Student: The target is the sulfur carrier protein ThiS from Pseudomonadota: MRISVTVNGTKREFEAPVNIGGALKVEGYEGMLVAVAVNGHFVPKAQHGVSRLKDGDEVEIVSPMQGG

The starting binder is an antibody Fv: VH: QVQLQESGPGLVKPSETLSLTCTVSGGSVTSSNYIWGWIRQPPGKGLEWIGSILAGRILHYNPSLKSRVTISVDTSKNQFSLKMNSMTAADTAVYYCARSGPDLDRGGGVQFGGPIDYWGQGTLVTVSS VL: QSALTQPPSVSGAPGQRVAISCTGSSANIGAGEYVHWYQQLPRTAPKLLIYGNSKRASGVPDRFSGSQSGTSASLVITGLQPEDEADYFCQSADDITSDPVFGTGTKVTVL

This is the structural model for those sequences.
């Protein structure tokens, strides 16, 4: 089953079931320190391996661009 | 040098909505390097985290409060705000806005629950009829 | 959420050493979440004192030190001075939710 998810404003397709960790790997963020939100709400890193994405979810991946 | 200043009414009636604004100078509320949050302290008591926002758009709320809390950003004024519905006497507290910086001990990433390096001076909100 | 437990008060004479414990659990400090410390002088906002278990914030004298072991952390003040009379709070985070978790607070009295 394929689902459509928006990642940082761009539509992506994933083979369901897929969790946030899997989506991060596909999108090239594996091993990077990023903050992730689904539908505007923060999802802690400890939950990435169990938090499944649904069709139509909006995923935001934020990495630091500049230091303080 | 970042400065945070709370503004809003000091008196709220029971069952009404608190609305507070934090004006930030010396930094951007939309920076992906910083988390901006609200923390309260009942008189003579400890600190309670209310909620925070990262990069002007990623929200994280205290689960015990989240049903009545909304945090928002006004990018044009470089402000972030707190609305809290259904106020009761138990909500009487000093309300602080705050910034949490990058967690330098975890490789420079920003994380919720990190150290709070800037605090506003606080504003007392009393809930009374 | 759950609070970190601190003694309500500690006291010492000028020049003495005091220690403030901060007791958490396997869900926060014991899971490897860092501990930060804040000093709150009377009628003022808290100020960051120690972060990342043991690192002093800018301008903090070296008579303040922090440490962590197991599920607990400690703030030590050596050479206690009258201006150290304040409330002290520790803070960590829940390892699953990343919720900030504050300590119950300790009043330090200088005799």
């Amino acid at each position: 089953m394929r689902i459509s998810v928006t990642v940082n404003g761009t539509k992506r397709e994933f083979e369901a079931p897929v969790n946030i960790g899997g989506a991060l790997k596909v999108e090239g963020y594996e091993g990077m320190l990023v903050a992730v939100a689904v539908n505007g709400h923060f999802v802690p890193k400890a939950q990435h391996g169990v938090s499944r994405l649904k069709d139509g979810d909006e995923v935001e991946i934020v990495s630091p661009m500049q230091g303080g | 040098q970042v400065q945070l200043q709370e503004s809003g009414p000091g008196l709220v009636k029971p069952s009404e909505t608190l609305s507070l604004t934090c004006t930030v100078s010396g930094g951007s509320v939309t920076s992906s390097n910083y988390i901006w949050g609200w923390i309260r302290q009942p008189p003579g008591k400890g600190l309670e985290w209310i909620g925070s926002i990262l990069a002007g758009r990623i929200l994280h709320y205290n689960p015990s409060l989240k049903s009545r809390v909304t945090i928002s950003v006004d990018t044009s004024k470089n402000q972030f705000s707190l609305k809290m519905n259904s106020m009761t006497a138990a909500d009487t507290a000093v309300y602080y806005c705050a910034r949490s910086g990058p967690d330098l001990d975890r490789g420079g990433g920003v994380q919720f629950g990190g150290p709070i390096d800037y605090w506003g001076q606080g504003t007392l909100v009393t809930v009374s009829s | 959420q759950s609070a970190l437990t601190q003694p309500p008060s500690v006291s010492g004479a000028p020049g003495q050493r005091v220690a403030i414990s901060c007791t958490g659990s396997s869900a926060n400090i014991g899971a490897g979440e860092y501990v930060h410390w804040y000093q709150q002088l009377p009628r003022t906002a808290p100020k960051l004192l120690i972060y990342g278990n043991s690192k002093r914030a800018s301008g903090v004298p070296d008579r303040f030190s922090g440490s962590q072991s197991g599920t607990s952390a400690s703030l030590v003040i050596t050479g206690l001075q009258p201006e150290d009379e304040a409330d002290y709070f520790c803070q960590s985070a829940d390892d699953i939710t990343s919720d900030p978790v504050f300590g119950t607070g300790t009043k330090v009295t200088v005799l």

Where do they meet?

Tutor: Around the target's Ala35 to Ala37 and Glu60 to Val62 strands, nearby loops bearing Phe42 and Pro64, and a helix at Ala46. Binder residues carry H: or L: and are numbered sequentially along each chain; unprefixed residues are the target's. Nothing here is measured: every structure and binding effect is predicted. Each round is compared with the template, the best design so far.

Student: Give a verdict on H:Asn33 to Leu, H:Ile58 to Ser and H:His60 to Phe together: tighter, looser, or the same?

Tutor: Looser, by prediction. In the template, CDR-H1's H:Asn33 grazes the Pro64 loop. In CDR-H2, H:Ile58 rests on Ala37, Phe42 and Val62, and H:His60 on Phe42. The variant has no reliable pose, and no single edit can be blamed.

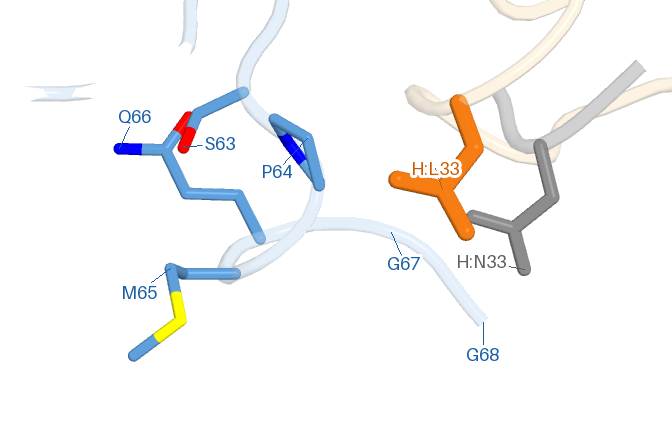
H:Asn33 to Leu near Pro64, Met65 and Gln66, with the old side chain gray, the new orange and target residues blue. Only one of the repeated predictions is pictured each time, with dashes for its possible hydrogen bonds; the text goes by what most predictions agree on, which may be fewer bonds.

Student: Your call on H:Gly101 to Ile: keep, cut, or indifferent?

Tutor: Keep; predicted binding improves greatly, making this the template. Neither residue at this CDR-H3 position touches the target steadily. Yet H:Pro102 now meets Pro64, H:Ala55 meets Val62 and H:Ile58 reaches Ala35, while H:Leu59 leaves His41. Replacing flexible glycine may steady the loop.

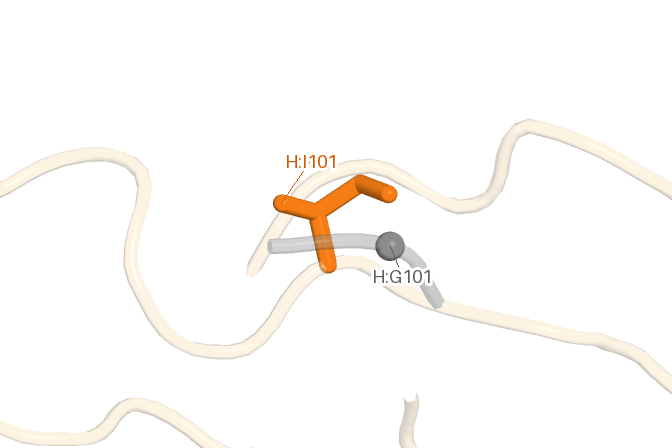
H:Gly101 to Ile, with no target residue close enough to draw.

Student: Sort H:Ala55 to Arg: stronger binder, weaker, or no change?

Tutor: Much weaker, as modelled. This CDR-H2 alanine sits against Val62. Arginine gains a salt bridge to Glu60 and hydrogen bonds to Asn8 and Ile61's backbone, but the pose shifts and H:Ile58 loses Ala35 and Ala37. The polar gains apparently cannot repay the disturbed packing.

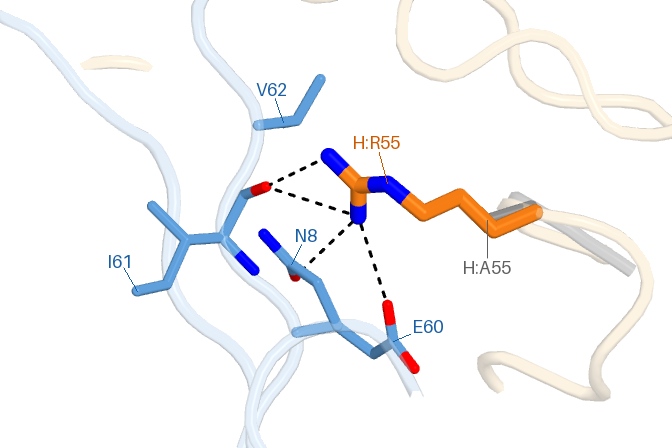
H:Ala55 to Arg near Asn8, Glu60, Ile61 and Val62, with the old binder laid onto the new pose.

Student: Judge H:Arg57 to Tyr, H:Ile58 to Glu and L:Thr97 to Ile together: does binding drop?

Tutor: Yes, predicted binding drops sharply, with no dependable pose. The edits remove CDR-H2's salt bridge to Glu60, put charge on a hydrophobic patch, and alter a CDR-L3 residue that skims Phe42, Pro44 and Gln47. Their effects cannot be separated here.

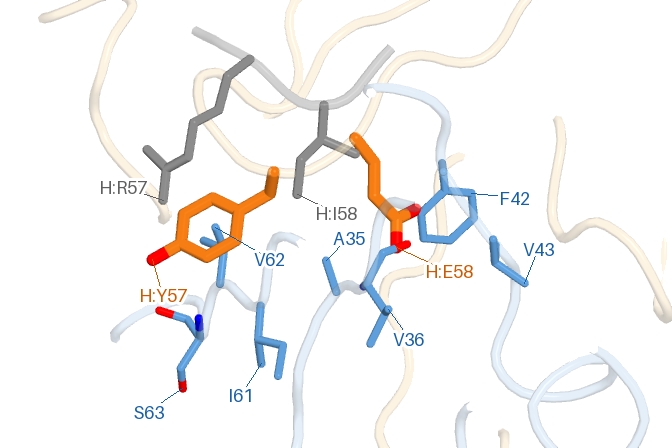
H:Ile58 to Glu and H:Arg57 to Tyr near Ala35, Phe42 and Val62, laid onto the earlier pose.

Student: How does binding shift, if at all, with H:Leu59 to Ala?

Tutor: Downward, in the model. This CDR-H2 leucine makes backbone-to-backbone hydrogen bonds with Gly40 and Phe42. Alanine loses them and only brushes Phe42, though neighbors gain packing on Val36 and Val62. The side chain may help position the backbone.

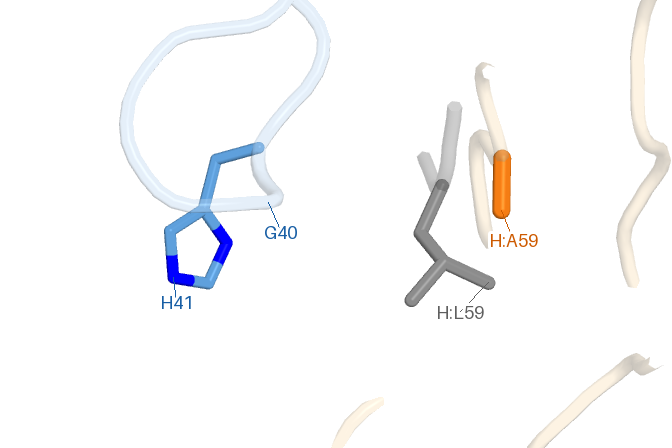
H:Leu59 to Ala near Gly40 and His41.

Student: Your verdict on H:Asp103 to Gly?

Tutor: About the same predicted binding, so the template stays. This CDR-H3 aspartate touches Pro64 and hydrogen-bonds to Gln66; glycine does neither. H:Ser32 also loses its hydrogen bond to Ser63's backbone, while H:Leu104 picks up Leu33. The lost contacts seem dispensable or compensated.

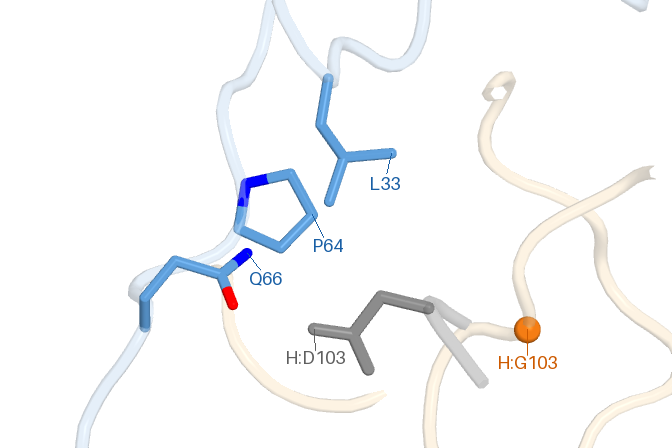
H:Asp103 to Gly near Leu33, Pro64 and Gln66.

Student: Keep, cut, or indifferent on H:Ile58 to Leu?

Tutor: Cut; computed binding worsens. Leucine retains Ala35, Ala37 and Val62 but trades Phe42 for Val36. Both side chains are hydrophobic and equal in size, so shape probably matters on this patch.

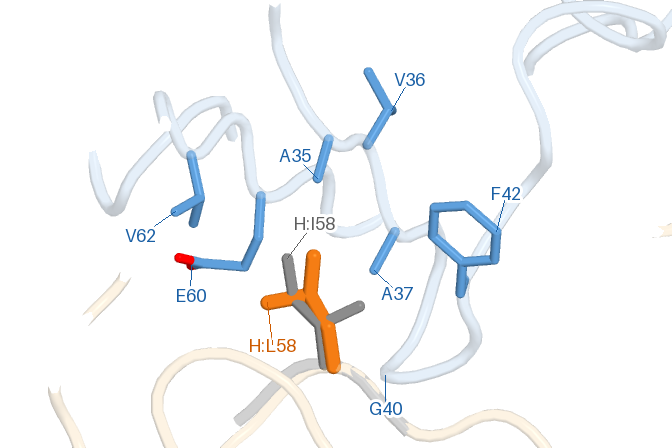
H:Ile58 to Leu near Ala35, Val36, Ala37, Phe42 and Val62.

Student: Which bin for H:Leu59 to Glu: stronger, weaker, or no change?

Tutor: Weaker, by prediction. The backbone bonds to Gly40 and Phe42 survive, so the contacts don't explain it. With alanine also worse, leucine's nonpolar bulk may be useful in itself.

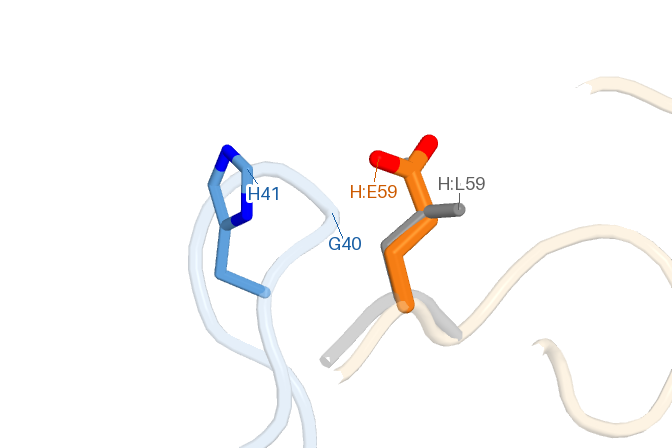
H:Leu59 to Glu near Gly40 and His41.

Student: Judge H:Ala55 to Arg, H:Arg106 to Pro and H:Phe112 to Tyr together: does binding drop?

Tutor: Yes, steeply in the model, and no credible pose emerges. Beforehand, H:Ala55 touches Val62, while CDR-H3's H:Arg106 and H:Phe112 touch Gln66 and Phe42. H:Ala55 to Arg does badly alone, so the other two edits may or may not add harm.

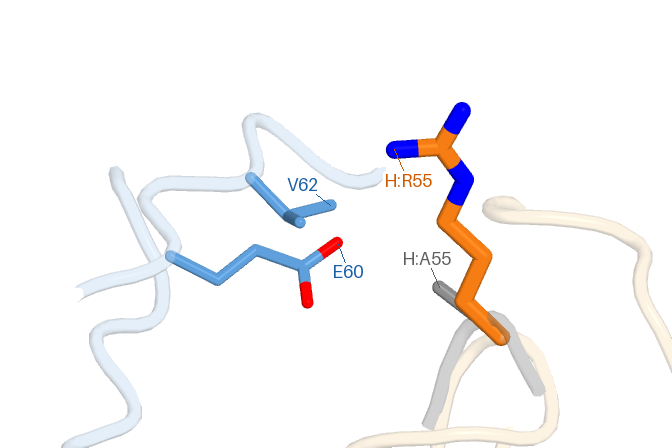
H:Ala55 to Arg near Glu60 and Val62.

Student: Does binding shift with L:Ser98 to Glu?

Tutor: It is predicted to shift downward. This CDR-L3 serine nestles against Phe42 and Pro44. Glutamate keeps only Phe42, and H:Ser32's hydrogen bond goes too. A longer, charged side chain probably suits those nonpolar rings poorly.

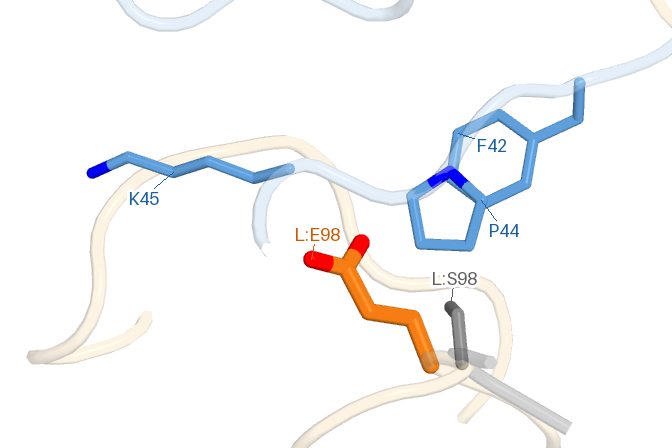
L:Ser98 to Glu near Phe42, Pro44 and Lys45.

Student: Tighter, looser, or the same with H:Pro102 to Gln?

Tutor: Much looser, as computed. The CDR-H3 proline lies against Pro64, which glutamine hardly reaches. Proline likely supplies both a nonpolar surface and a stiffer loop.

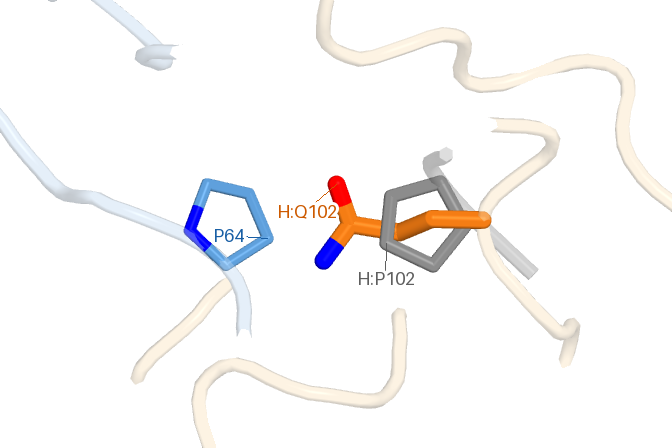
H:Pro102 to Gln near Pro64.

Student: Your call on H:Arg57 to Tyr alone?

Tutor: Cut; predicted binding worsens greatly. Tyrosine touches Glu60 but cannot form arginine's salt bridge. H:Ala55 also loses Val62, H:Ile58 loses Ala35, and H:Ser32 loses its hydrogen bond. The charge pair seems to anchor the surrounding interface.

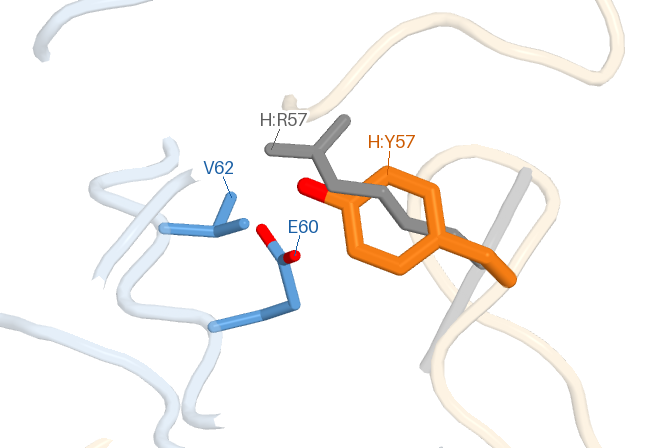
H:Arg57 to Tyr near Glu60 and Val62.

Student: Sort H:Ser32 to Trp: stronger, weaker, or no change?

Tutor: Far weaker, in the model. At this CDR-H1 position, the hydrogen bond to Ser63's backbone gives way to packing on Pro64, and H:Ala55 loses Val62. That bond also vanishes with H:Asp103 to Gly at no net cost, so bulk is the likelier problem.

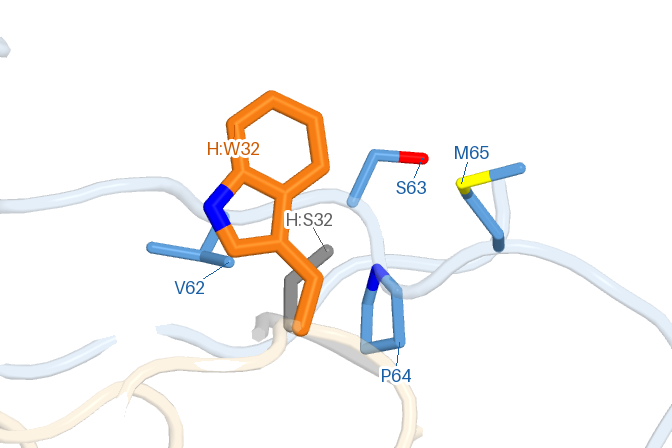
H:Ser32 to Trp near Val62, Ser63, Pro64 and Met65.

Student: Judge H:Leu54 to Lys: does binding drop?

Tutor: Yes, predicted binding falls heavily, leaving no trustworthy pose. This CDR-H2 leucine only grazes Ala35, so direct contact explains little. Lysine may bring charge too near the hydrophobic patch or unsettle the loop.

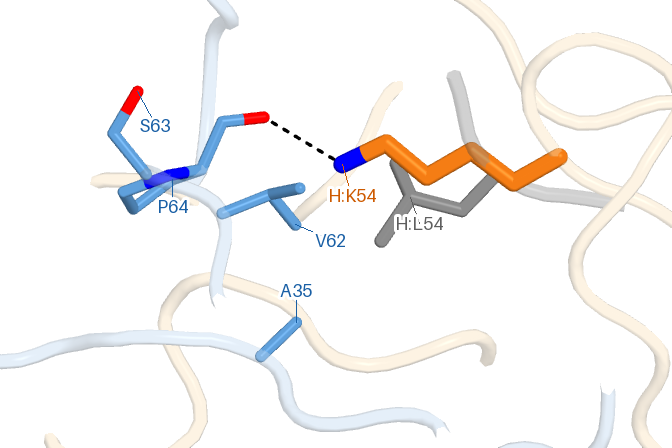
H:Leu54 to Lys near Ala35, Val62, Ser63 and Pro64.

Student: How does binding shift with H:Ser32 to Tyr?

Tutor: Downward by prediction, though less than with tryptophan. Tyrosine replaces the Ser63 hydrogen bond with packing on Val62. Both aromatics find a contact yet fare worse, suggesting limited room.

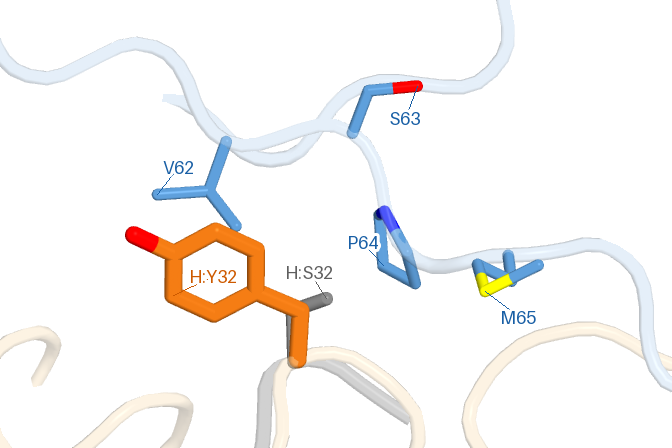
H:Ser32 to Tyr near Val62, Ser63, Pro64 and Met65.

Student: Give a verdict on L:Ile96 to Leu.

Tutor: Tighter, as modelled, and it becomes the template. This CDR-L3 position loses a backbone hydrogen bond to Gln47, and leucine only skims Pro44, Ala46 and Gln47. H:Leu104 gains Leu33, while H:Ser32 loses its hydrogen bond. These contacts don't readily explain the gain.

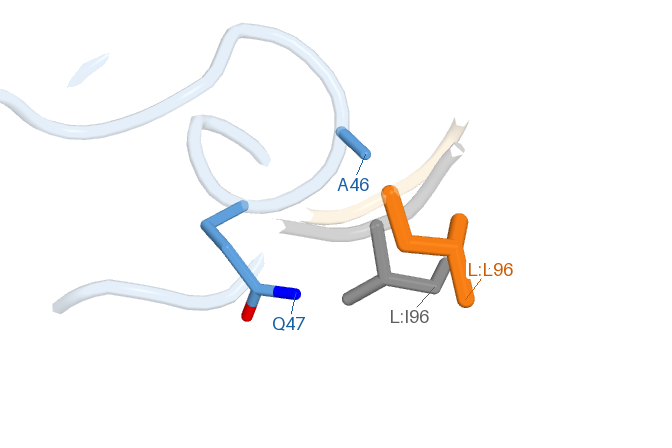
L:Ile96 to Leu near Ala46 and Gln47.

Student: Keep, cut, or indifferent on H:Gly56 to Ala, H:Ile58 to Met and H:Arg106 to Glu together?

Tutor: Keep; predicted binding improves, so all three are carried forward. Methionine gives up Phe42 but adds Val36, Glu60 and Ile61 to Ala35, Ala37 and Val62, perhaps because its flexible chain can spread across both strands. H:Glu106 makes a backbone hydrogen bond to Lys45, where this template's arginine has no steady contact. CDR-H2's position 56 has none before or after. H:Ser32 gains Val62, H:Ala55 loses it, and H:Leu104 leaves Leu33. No edit can be credited individually.

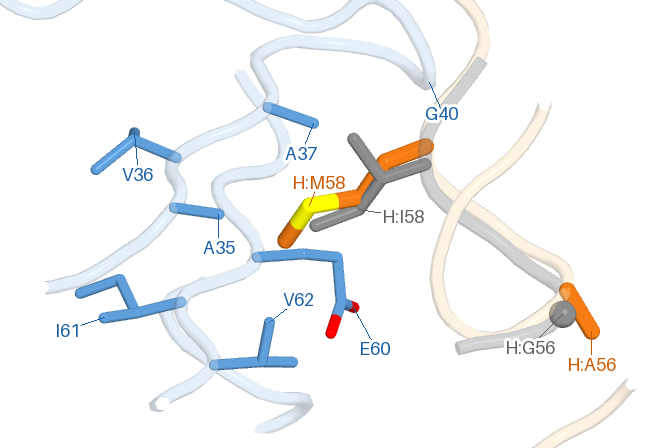
H:Ile58 to Met and H:Gly56 to Ala near Ala35 to Ala37 and Glu60 to Val62.

Student: Which design is best overall?

Tutor: That last one, with H:Ala56, H:Met58, H:Ile101, H:Glu106 and L:Leu96. It has a confidently modelled interface and is predicted to bind far better than the start: VH: QVQLQESGPGLVKPSETLSLTCTVSGGSVTSSNYIWGWIRQPPGKGLEWIGSILAARMLHYNPSLKSRVTISVDTSKNQFSLKMNSMTAADTAVYYCARSIPDLDEGGGVQFGGPIDYWGQGTLVTVSS VL: QSALTQPPSVSGAPGQRVAISCTGSSANIGAGEYVHWYQQLPRTAPKLLIYGNSKRASGVPDRFSGSQSGTSASLVITGLQPEDEADYFCQSADDLTSDPVFGTGTKVTVL

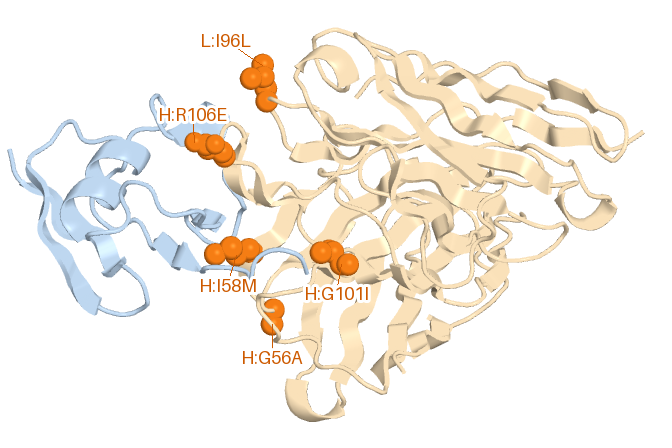
The final complex, target pale blue and binder pale orange, with side chains that differ from the start as orange spheres.

Student: What does this target want from a binder?

Tutor: The predictions favor an interface built around CDR-H2: positive H:Arg57 against Glu60, a well-shaped hydrophobic residue at H:58 covering Ala35, Ala37 and Val62, and H:Leu59 pairing its backbone with Gly40 and Phe42. H:His60, H:Phe112 and small L:Ser98 surround Phe42, though the first two are never changed alone. In CDR-H3, the predictions favor isoleucine over glycine at H:101 and proline at H:102, possibly for loop shape, and in CDR-L3, leucine at L:96.

They disfavor aromatic bulk at H:32, arginine at H:55, tyrosine at H:57, leucine at H:58, alanine at H:59, and the charges tried at H:54, H:59 and L:98. A new contact is no guarantee of better predicted binding, especially when it disturbs the packing around it.